Interface chemistry of an antibody Fv designed against MraZ

The target is the transcriptional regulator MraZ from the Microgenomates group. Its site combines strands, loops and a short, basic stretch of helix.

Target sequence: MFIGQYDHSLEAKGRLSIPKKFRSQLEGGAILSQGLDGCLFLYPKAAWEQLISKLSQLPLTRTDARGFTRALSYGATEVEIDSLGRILMPDYLRQFASITNHCIVAGAVDRIEIWDKSKFEIYTSQINSKREEIAEKLELP

Starting Fv: VH: QITLKESGPTLVKPTQTLTLTCTVSGFSLTEDEVHWIRQPPGKALEWLGVILTDGDTDYNAAFMSRLTITKDNSKNQVVLTMNNMDPVDTATYYCARLDYDDYVIDYWGQGTLVTVSS VL: DIQMTQSPSSLSASVGDRVTITCKASQDISNELAWYQQKPGKAPKLLIYDADKRATGVPDRFSGSGYGTDFTFTISSLQPEDIATYFCQQDYGPPYTFGQGTKLEIK

Predicted structure:
């Protein structure tokens, strides 16, 4: 389980430090993919395989299931954590997420999300301003 | 059983190039990485850089224009080369191992004092 | 770069005293902080990693705590062999940076 947010700077050649608290959960390998809302998703390999297995059980005739599976898988790549606790983010994924210098590495329960810091602040500001409305729509206590 | 030992000159003149060798035992340079760190007299430790297991390097930006780290896996040696030495580069130079399991520098060499003076 | 500011720069204490040293990071580094002991003329020795975990073979009198920017290192009952300089290191991200050290002397 991944929780919390961590401020890290993009390093040479597109390397990004992963918080120590997250690294043990990635020891079996990790998949970096295009995410939703303009971020990147970083899954433990086992969690990625479970997600893909669930998606593959959906009917091929469902346009939304095919589109989501394609969006996740077409750009996905396996990454490894180096000895300094970093991953190498390919240029095409950094371009997809508009990552420049500063990143937020955030826990999203079953995955890690990697955001450009400026985009993250805009997104979370929008979510925070609507927090009570969203909770009412989901009927949370 | 894990040891690291720095060797090389103890006196260098300004503008000369320093070359130090770290000889390791008890682990393989194909599995673990060696960092170079220095300590100027009476000052904080300064991280210089690392050579990764795949041969790629990562240097502290403050030193990268003068710094080269290489290794020879078969000889268990990691070599630091630092160009254009200046008296402010007088320091004890250490090599150290990063532990992959805990991501912490756990074993250090004894260090070698390098004095830069005329 | 993440700056590490350590306090005090030196301190003198008696055998059996509780000793506390602090370290402050210039940004949130989570728990990714280590403490080292360096005896005169010797290499640094790892005591504490991840802010509060003792390295193998380190006596129980050494402990650490903290999260975010403020960290504390404690020796619960000072021993004569604890004469050393103690310093923190952030391992949150390169370049790794170190506190300037605290020189500990025994009366």
């Amino acid at each position: 389980m991944f929780i919390g947010q961590y401020d890290h700077s993009l390093e040479a050649k597109g390397r990004l430090s992963i918080p120590k608290k997250f690294r043990s959960q990635l020891e079996g390998g990790a998949i970096l993919s295009q995410g939703l809302d303009g971020c990147l998703f970083l899954y433990p390999k086992a969690a990625w395989e479970q997600l893909i297995s669930k998606l593959s059980q959906l009917p091929l005739t469902r346009t939304d299931a095919r589109g989501f599976t394609r969006a996740l898988s077409y750009g996905a790549t396996e990454v490894e954590i180096d000895s300094l606790g970093r991953i190498l983010m390919p240029d095409y994924l950094r371009q997809f997420a508009s990552i420049t210098n500063h990143c937020i590495v955030a826990g999203a329960v079953d995955r890690i999300e990697i955001w450009d810091k400026s985009k993250f602040e805009i997104y979370t500001s929008q979510i925070n301003s609507k927090r009570e409305e969203i909770a009412e729509k989901l009927e949370l206590p | 059983q894990i040891t690291l030992k720095e060797s090389g000159p103890t006196l260098v003149k300004p503008t000369q190039t320093l070359t130090l060798t770290c000889t390791v035992s008890g682990f393989s340079l194909t599995e673990d990485e060696v960092h170079w760190i220095r300590q100027p007299p009476g000052k904080a430790l300064e991280w210089l850089g690392v050579i990764l297991t795949d041969g790629d390097t990562d240097y502290n930006a403050a030193f990268m224009s003068r710094l080269t780290i290489t290794k020879d896996n078969s000889k268990n040696q990691v070599v630091l080369t630092m160009n254009n030495m200046d008296p402010v580069d007088t320091a004890t130079y250490y090599c150290a191992r990063l532990d992959y399991d805990d991501y912490v520098i756990d074993y250090w060499g004894q260090g070698t004092l390098v004095t830069v003076s005329s | 770069d993440i700056q590490m500011t350590q306090s005090p720069s030196s301190l003198s204490a008696s055998v059996g005293d509780r000793v506390t040293i602090t370290c402050k990071a210039s940004q949130d580094i989570s728990n990714e902080l280590a403490w080292y002991q360096q005896k005169p003329g010797k290499a640094p020795k790892l005591l504490i990693y991840d802010a509060d975990k003792r390295a193998t073979g380190v006596p129980d009198r050494f402990s650490g705590s903290g999260y975010g920017t403020d960290f504390t290192f404690t020796i619960s009952s000072l021993q004569p062999e604890d004469i050393a300089t103690y310093f923190c290191q952030q391992d949150y991200g390169p370049p790794y940076t170190f506190g300037q050290g605290t020189k500990l002397e025994i009366k």

All structures and binding outcomes here are computed, and none has been tested by experiment. Numbering is sequential along each chain rather than by an antibody scheme. Binder residues are marked VH or VL, and unmarked numbered residues belong to MraZ. Initially, VH lies against the loop around Ser83 and reaches Lys13 and Arg86, VL meets the strand from Tyr6 to His8, and both chains contact the helix at Lys20 and Arg23.

For the mutant carrying VH Glu33 to Asn, predicted association with MraZ is on par with the starting design. The CDR-H1 glutamate rests against Ser83 and hydrogen bonds to it. The shorter, neutral amide does the same and also bonds to the Ser83 backbone. VH Leu52 and VH Thr53 gain contact with Asp82 and Ser83, respectively, while VH Tyr103 leaves Ser83. These changes may offset one another, and the starting design remains the current lead.

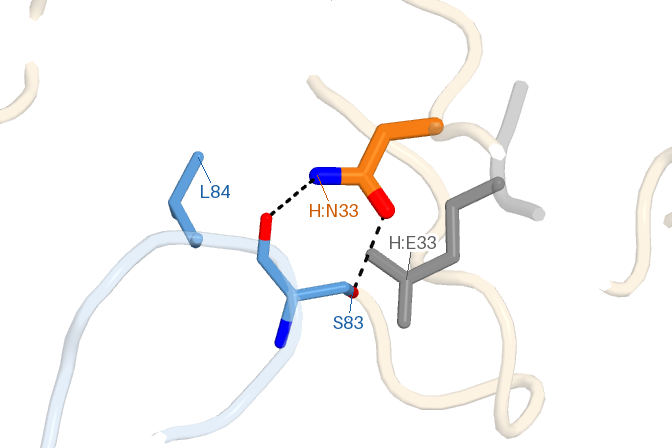
VH Glu33 to Asn beside Ser83 and Leu84, with the old side chain gray, the new one orange and target residues blue. The close-ups each come from a single predicted structure, whose polar contacts are dashed; the description keeps to bonds found in a majority of the models.

On this prediction, VL Pro94 to Leu would make binding stronger. Both residues touch Glu11 from CDR-L3, but leucine adds a hydrogen bond through its backbone. Proline lacks an amide hydrogen, so supplying one plausibly explains the gain. The close approach of two acids, VH Asp58 and target Glu11, also disappears, as does packing between VL Tyr96 and target Leu84. This mutant becomes the current lead.

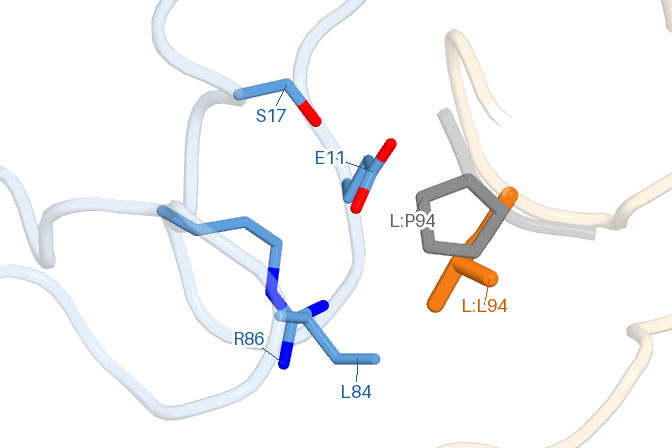
VL Pro94 to Leu, with target Glu11, Ser17, Leu84 and Arg86.

Were the binder to take on VH Leu52 to Phe and VH Tyr103 to Asp, the expected result would be a large loss of binding. In the current lead, the leucine touches Leu84, and the tyrosine lies across Arg23 and Ser83 to Gly85 while its backbone bonds to Lys20. The mutant cannot be placed reliably. Lost aromatic packing and crowding at Leu84 are both possible causes, and neither edit is kept.

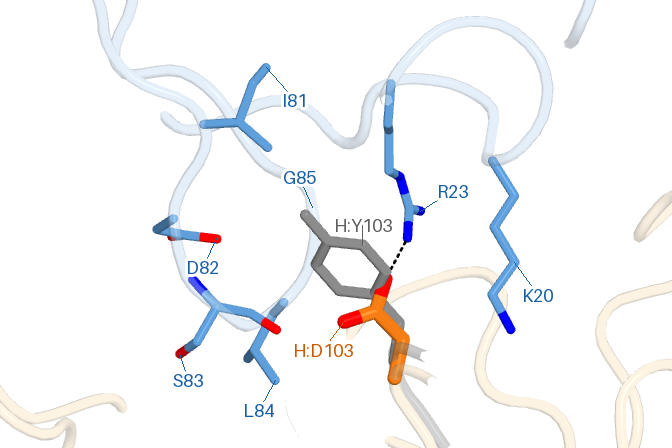
VH Tyr103 to Asp, with target Lys20, Arg23 and the loop from Ile81 to Gly85.

Given VH Leu98 to Gln, the binder is predicted to bind better. This CDR-H3 position only grazes Ser83 and Leu84 with either side chain, so the contacts do not explain the preference for the polar residue. The edit is carried forward.

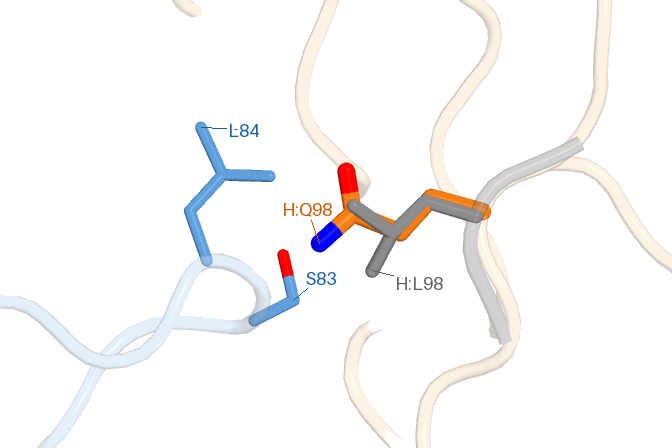
VH Leu98 to Gln near target Ser83 and Leu84.

Modelled binding after VH Glu33 to Asn together with VH Tyr100 to Lys is tentatively improved. Asparagine again adds a bond to the Ser83 backbone, and VH Leu52 and VH Thr53 again settle against Asp82 and Ser83. The tyrosine's packing against Ser83 goes, and lysine finds no lasting partner. Since asparagine alone makes little difference in the starting design, the benefit may come from lysine, the pairing or the altered background. Both edits enter the current lead.

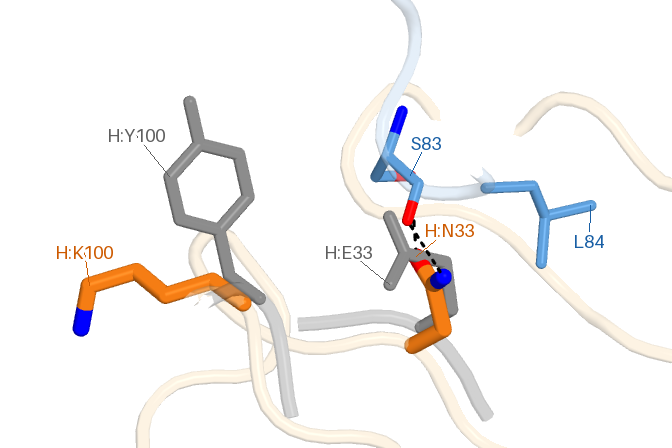
VH Glu33 to Asn and VH Tyr100 to Lys, with target Ser83 and Leu84.

The computed consequence of VL Tyr92 to Pro with VL Tyr96 to Arg is greatly weakened binding. VL Tyr92 lies along Asp7 and His8, hydrogen bonding to His8 and the Asp7 backbone, whereas proline merely brushes Glu11 and Ser17. VL position 96 stays at the fringe of Leu84. Although VH Gln98 gains a bond to the Ser83 backbone, the backbone bonds from VH Thr57 to Lys13 and VL Leu94 to Glu11 are lost. Release of the strand is a likely cause, but the arginine may contribute. The pair is dropped.

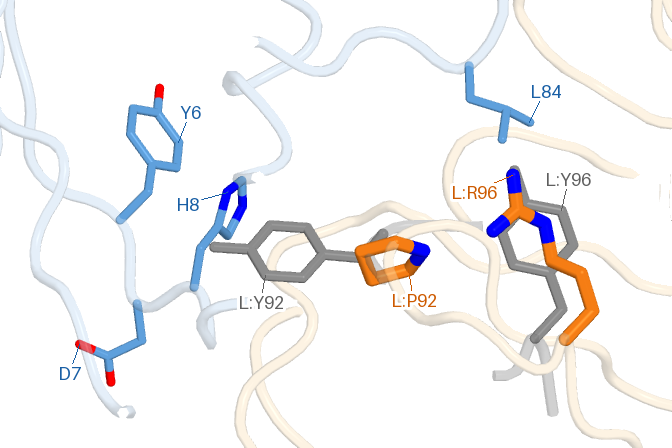
VL Tyr92 to Pro and VL Tyr96 to Arg, with target Tyr6, Asp7, His8 and Leu84.

For the mutant carrying VH Asp58 to Phe, predicted association is strongly disfavored relative to the current lead. The CDR-H2 aspartate forms a salt bridge with Arg86, which a bulky, uncharged ring cannot reproduce. Losing that pair probably matters, although the mutant's placement is too uncertain to assign new contacts. Aspartate stays.

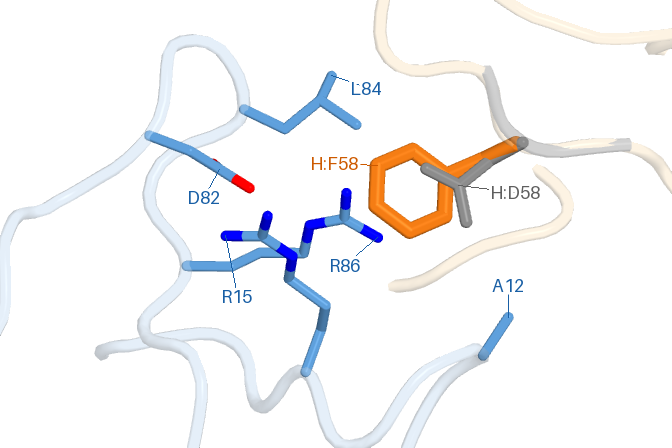
VH Asp58 to Phe, superposed on the earlier pose near target Arg15, Leu84 and Arg86.

By the same modelling, VL Leu94 to Phe would make binding much weaker. Leucine's packing and backbone bond with Glu11 give way to a contact with Leu84, and the Fv shifts. Also lost are the hydrogen bonds from VH Thr57 to Lys13 and VL Gln27 to Asp7, and the salt bridge from VL Glu32 to Arg23. Phenylalanine has an amide hydrogen too, so side-chain size or shape appears to matter as well. Leucine is retained.

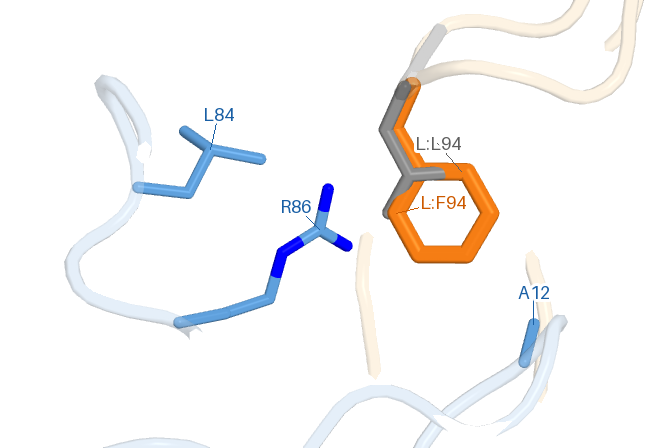
VL Leu94 to Phe, with the old binder superposed on the new pose beside target Ala12, Leu84 and Arg86.

Were the binder to take on VL Ser30 to Thr, essentially no change in binding would be expected. Both small hydroxyl residues sit against Tyr6 from CDR-L1, suggesting that the extra methyl group is accommodated without benefit. The current lead keeps serine.

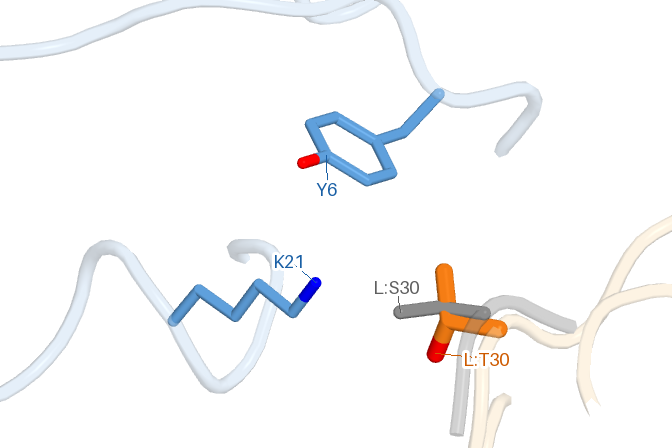
VL Ser30 to Thr, with target Tyr6 and Lys21.

If the binder is given VH Asn33 to Phe and VL Leu94 to Phe, it is predicted to bind far worse. The original residues hydrogen bond to Ser83 and Glu11, respectively, and no dependable arrangement emerges for their replacements. Phenylalanine cannot make the bonds of an amide side chain, but the VL edit is already damaging alone, so the cost of the VH edit is unknown. Neither is adopted.

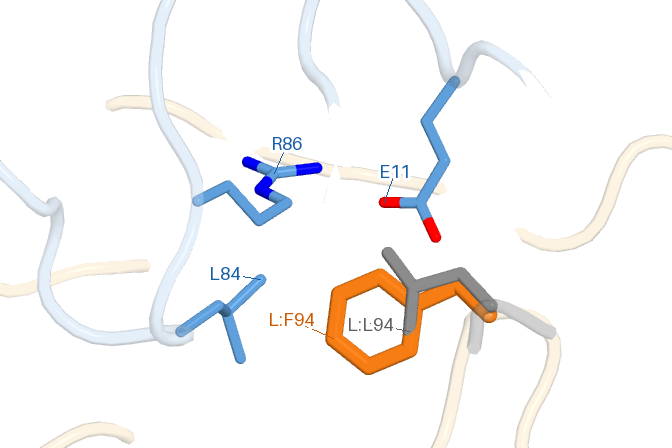
VL Leu94 to Phe, overlaid on the earlier pose with target Glu11, Leu84 and Arg86.

Computed binding after VH Leu52 to Val appears unchanged. Leucine spans Asp82 and Leu84, while the shorter valine reaches only Leu84. VH Thr53 leaves Ser83, VH Thr57 loses its bond to Lys13, and VH Asp58 again nears Glu11. These changes seem tolerable while an aliphatic group still meets Leu84. The current lead is kept.

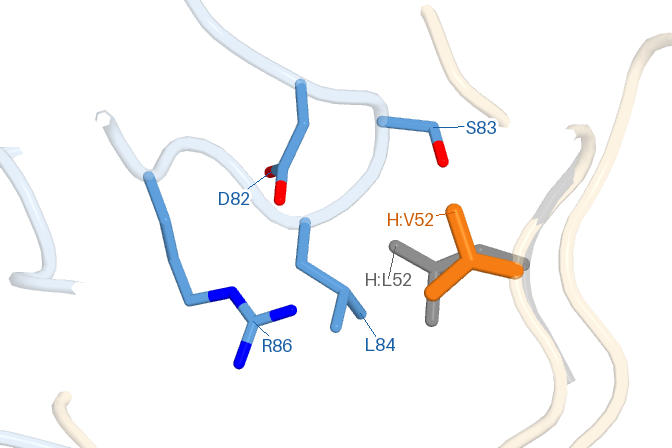
VH Leu52 to Val, with target Asp82, Ser83, Leu84 and Arg86.

The predicted consequence of VH Asp58 to Lys with VH Asp102 to Tyr is severely weakened binding. The salt bridge to Arg86 and the backbone bond from VH Asp102 to Lys20 both vanish. The Fv sits differently, with lysine skimming Ser83 and tyrosine against Ala12. Repulsion between lysine and Arg86 is a reasonable inference, though the edits cannot be separated. Both are set aside.

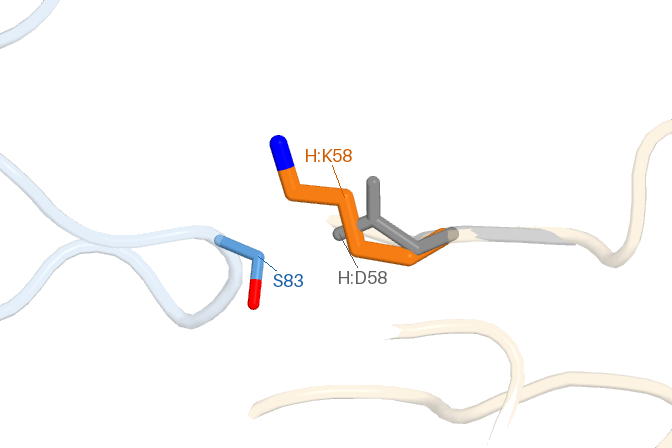
VH Asp58 to Lys near target Ser83, with the old binder overlaid on the new pose.

For the mutant carrying VL Tyr92 to His, modelled association is comparable to that of the current lead. Histidine preserves the bonds to His8 and the Asp7 backbone, and adds one from its own backbone to His8. It still rests on His8 but no longer on Asp7, and VH Tyr103 and VL Asp50 lose packing against Lys20. A smaller polar ring can apparently do similar work, but tyrosine stays.

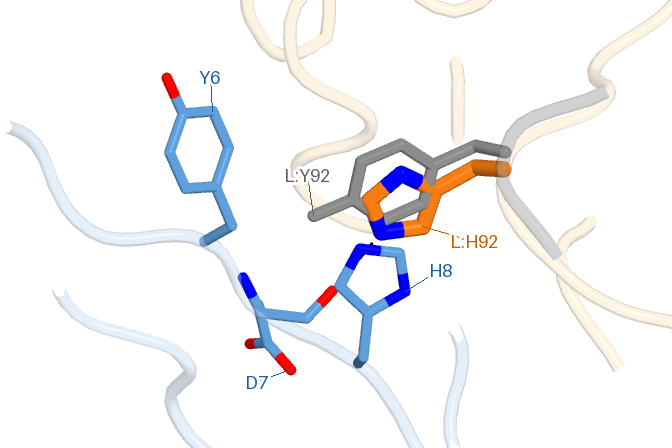
VL Tyr92 to His, with target Tyr6, Asp7 and His8.

On this prediction, VH Asp58 to Gly with VL Glu32 to Trp would make binding far weaker. The aspartate pairs with Arg86, while the glutamate pairs with Arg23, touches Lys20 and bonds to its backbone. The mutant has no trustworthy placement. Removing both acids plausibly accounts for the loss, though glycine's flexibility or tryptophan's bulk may add to it. Neither edit is taken forward.

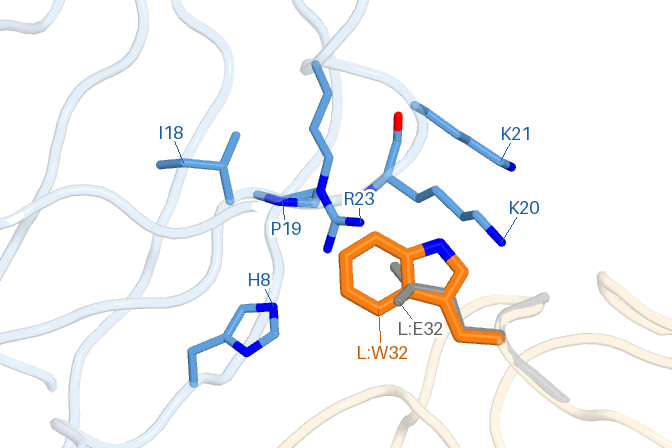
VL Glu32 to Trp, superposed on the earlier pose near target His8, Lys20, Lys21 and Arg23.

The best design overall therefore carries VH Glu33 to Asn, VH Leu98 to Gln, VH Tyr100 to Lys and VL Pro94 to Leu. It is predicted to bind far better than the starting Fv, and its interface is modelled with confidence.

Final Fv: VH: QITLKESGPTLVKPTQTLTLTCTVSGFSLTEDNVHWIRQPPGKALEWLGVILTDGDTDYNAAFMSRLTITKDNSKNQVVLTMNNMDPVDTATYYCARQDKDDYVIDYWGQGTLVTVSS VL: DIQMTQSPSSLSASVGDRVTITCKASQDISNELAWYQQKPGKAPKLLIYDADKRATGVPDRFSGSGYGTDFTFTISSLQPEDIATYFCQQDYGLPYTFGQGTKLEIK

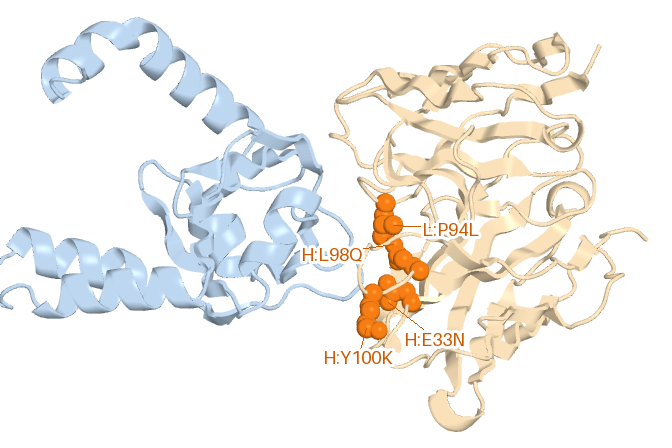
The whole final complex, with MraZ pale blue, the Fv pale orange and side chains that differ from the start as orange spheres.

The predictions favor a binder that meets the basic residues of MraZ with acids: VH Asp58 at Arg86, VL Glu32 at Arg23, VL Asp50 at Lys20, and VH Asp56 at Lys13 and Arg15. Of these, only VH Asp58 has the support of a single-edit mutant. Along Asp7 and His8 they favor a hydrogen-bonding ring, tyrosine or histidine, at VL position 92, and beside Glu11 they favor leucine at VL position 94 over proline or phenylalanine.

Around Ser83 and Leu84, the preferred models combine the ring of VH Tyr103, leucine or valine at VH position 52, and a hydrogen-bonding VH Asn33 accompanied by VH Gln98 and VH Lys100. Serine and threonine serve equally at VL position 30. The predictions argue against removing the acid at VH position 58 or placing phenylalanine at VL position 94 and, less certainly because the evidence comes from paired edits, against giving up VL Glu32 or the rings at VH position 103 and VL position 92.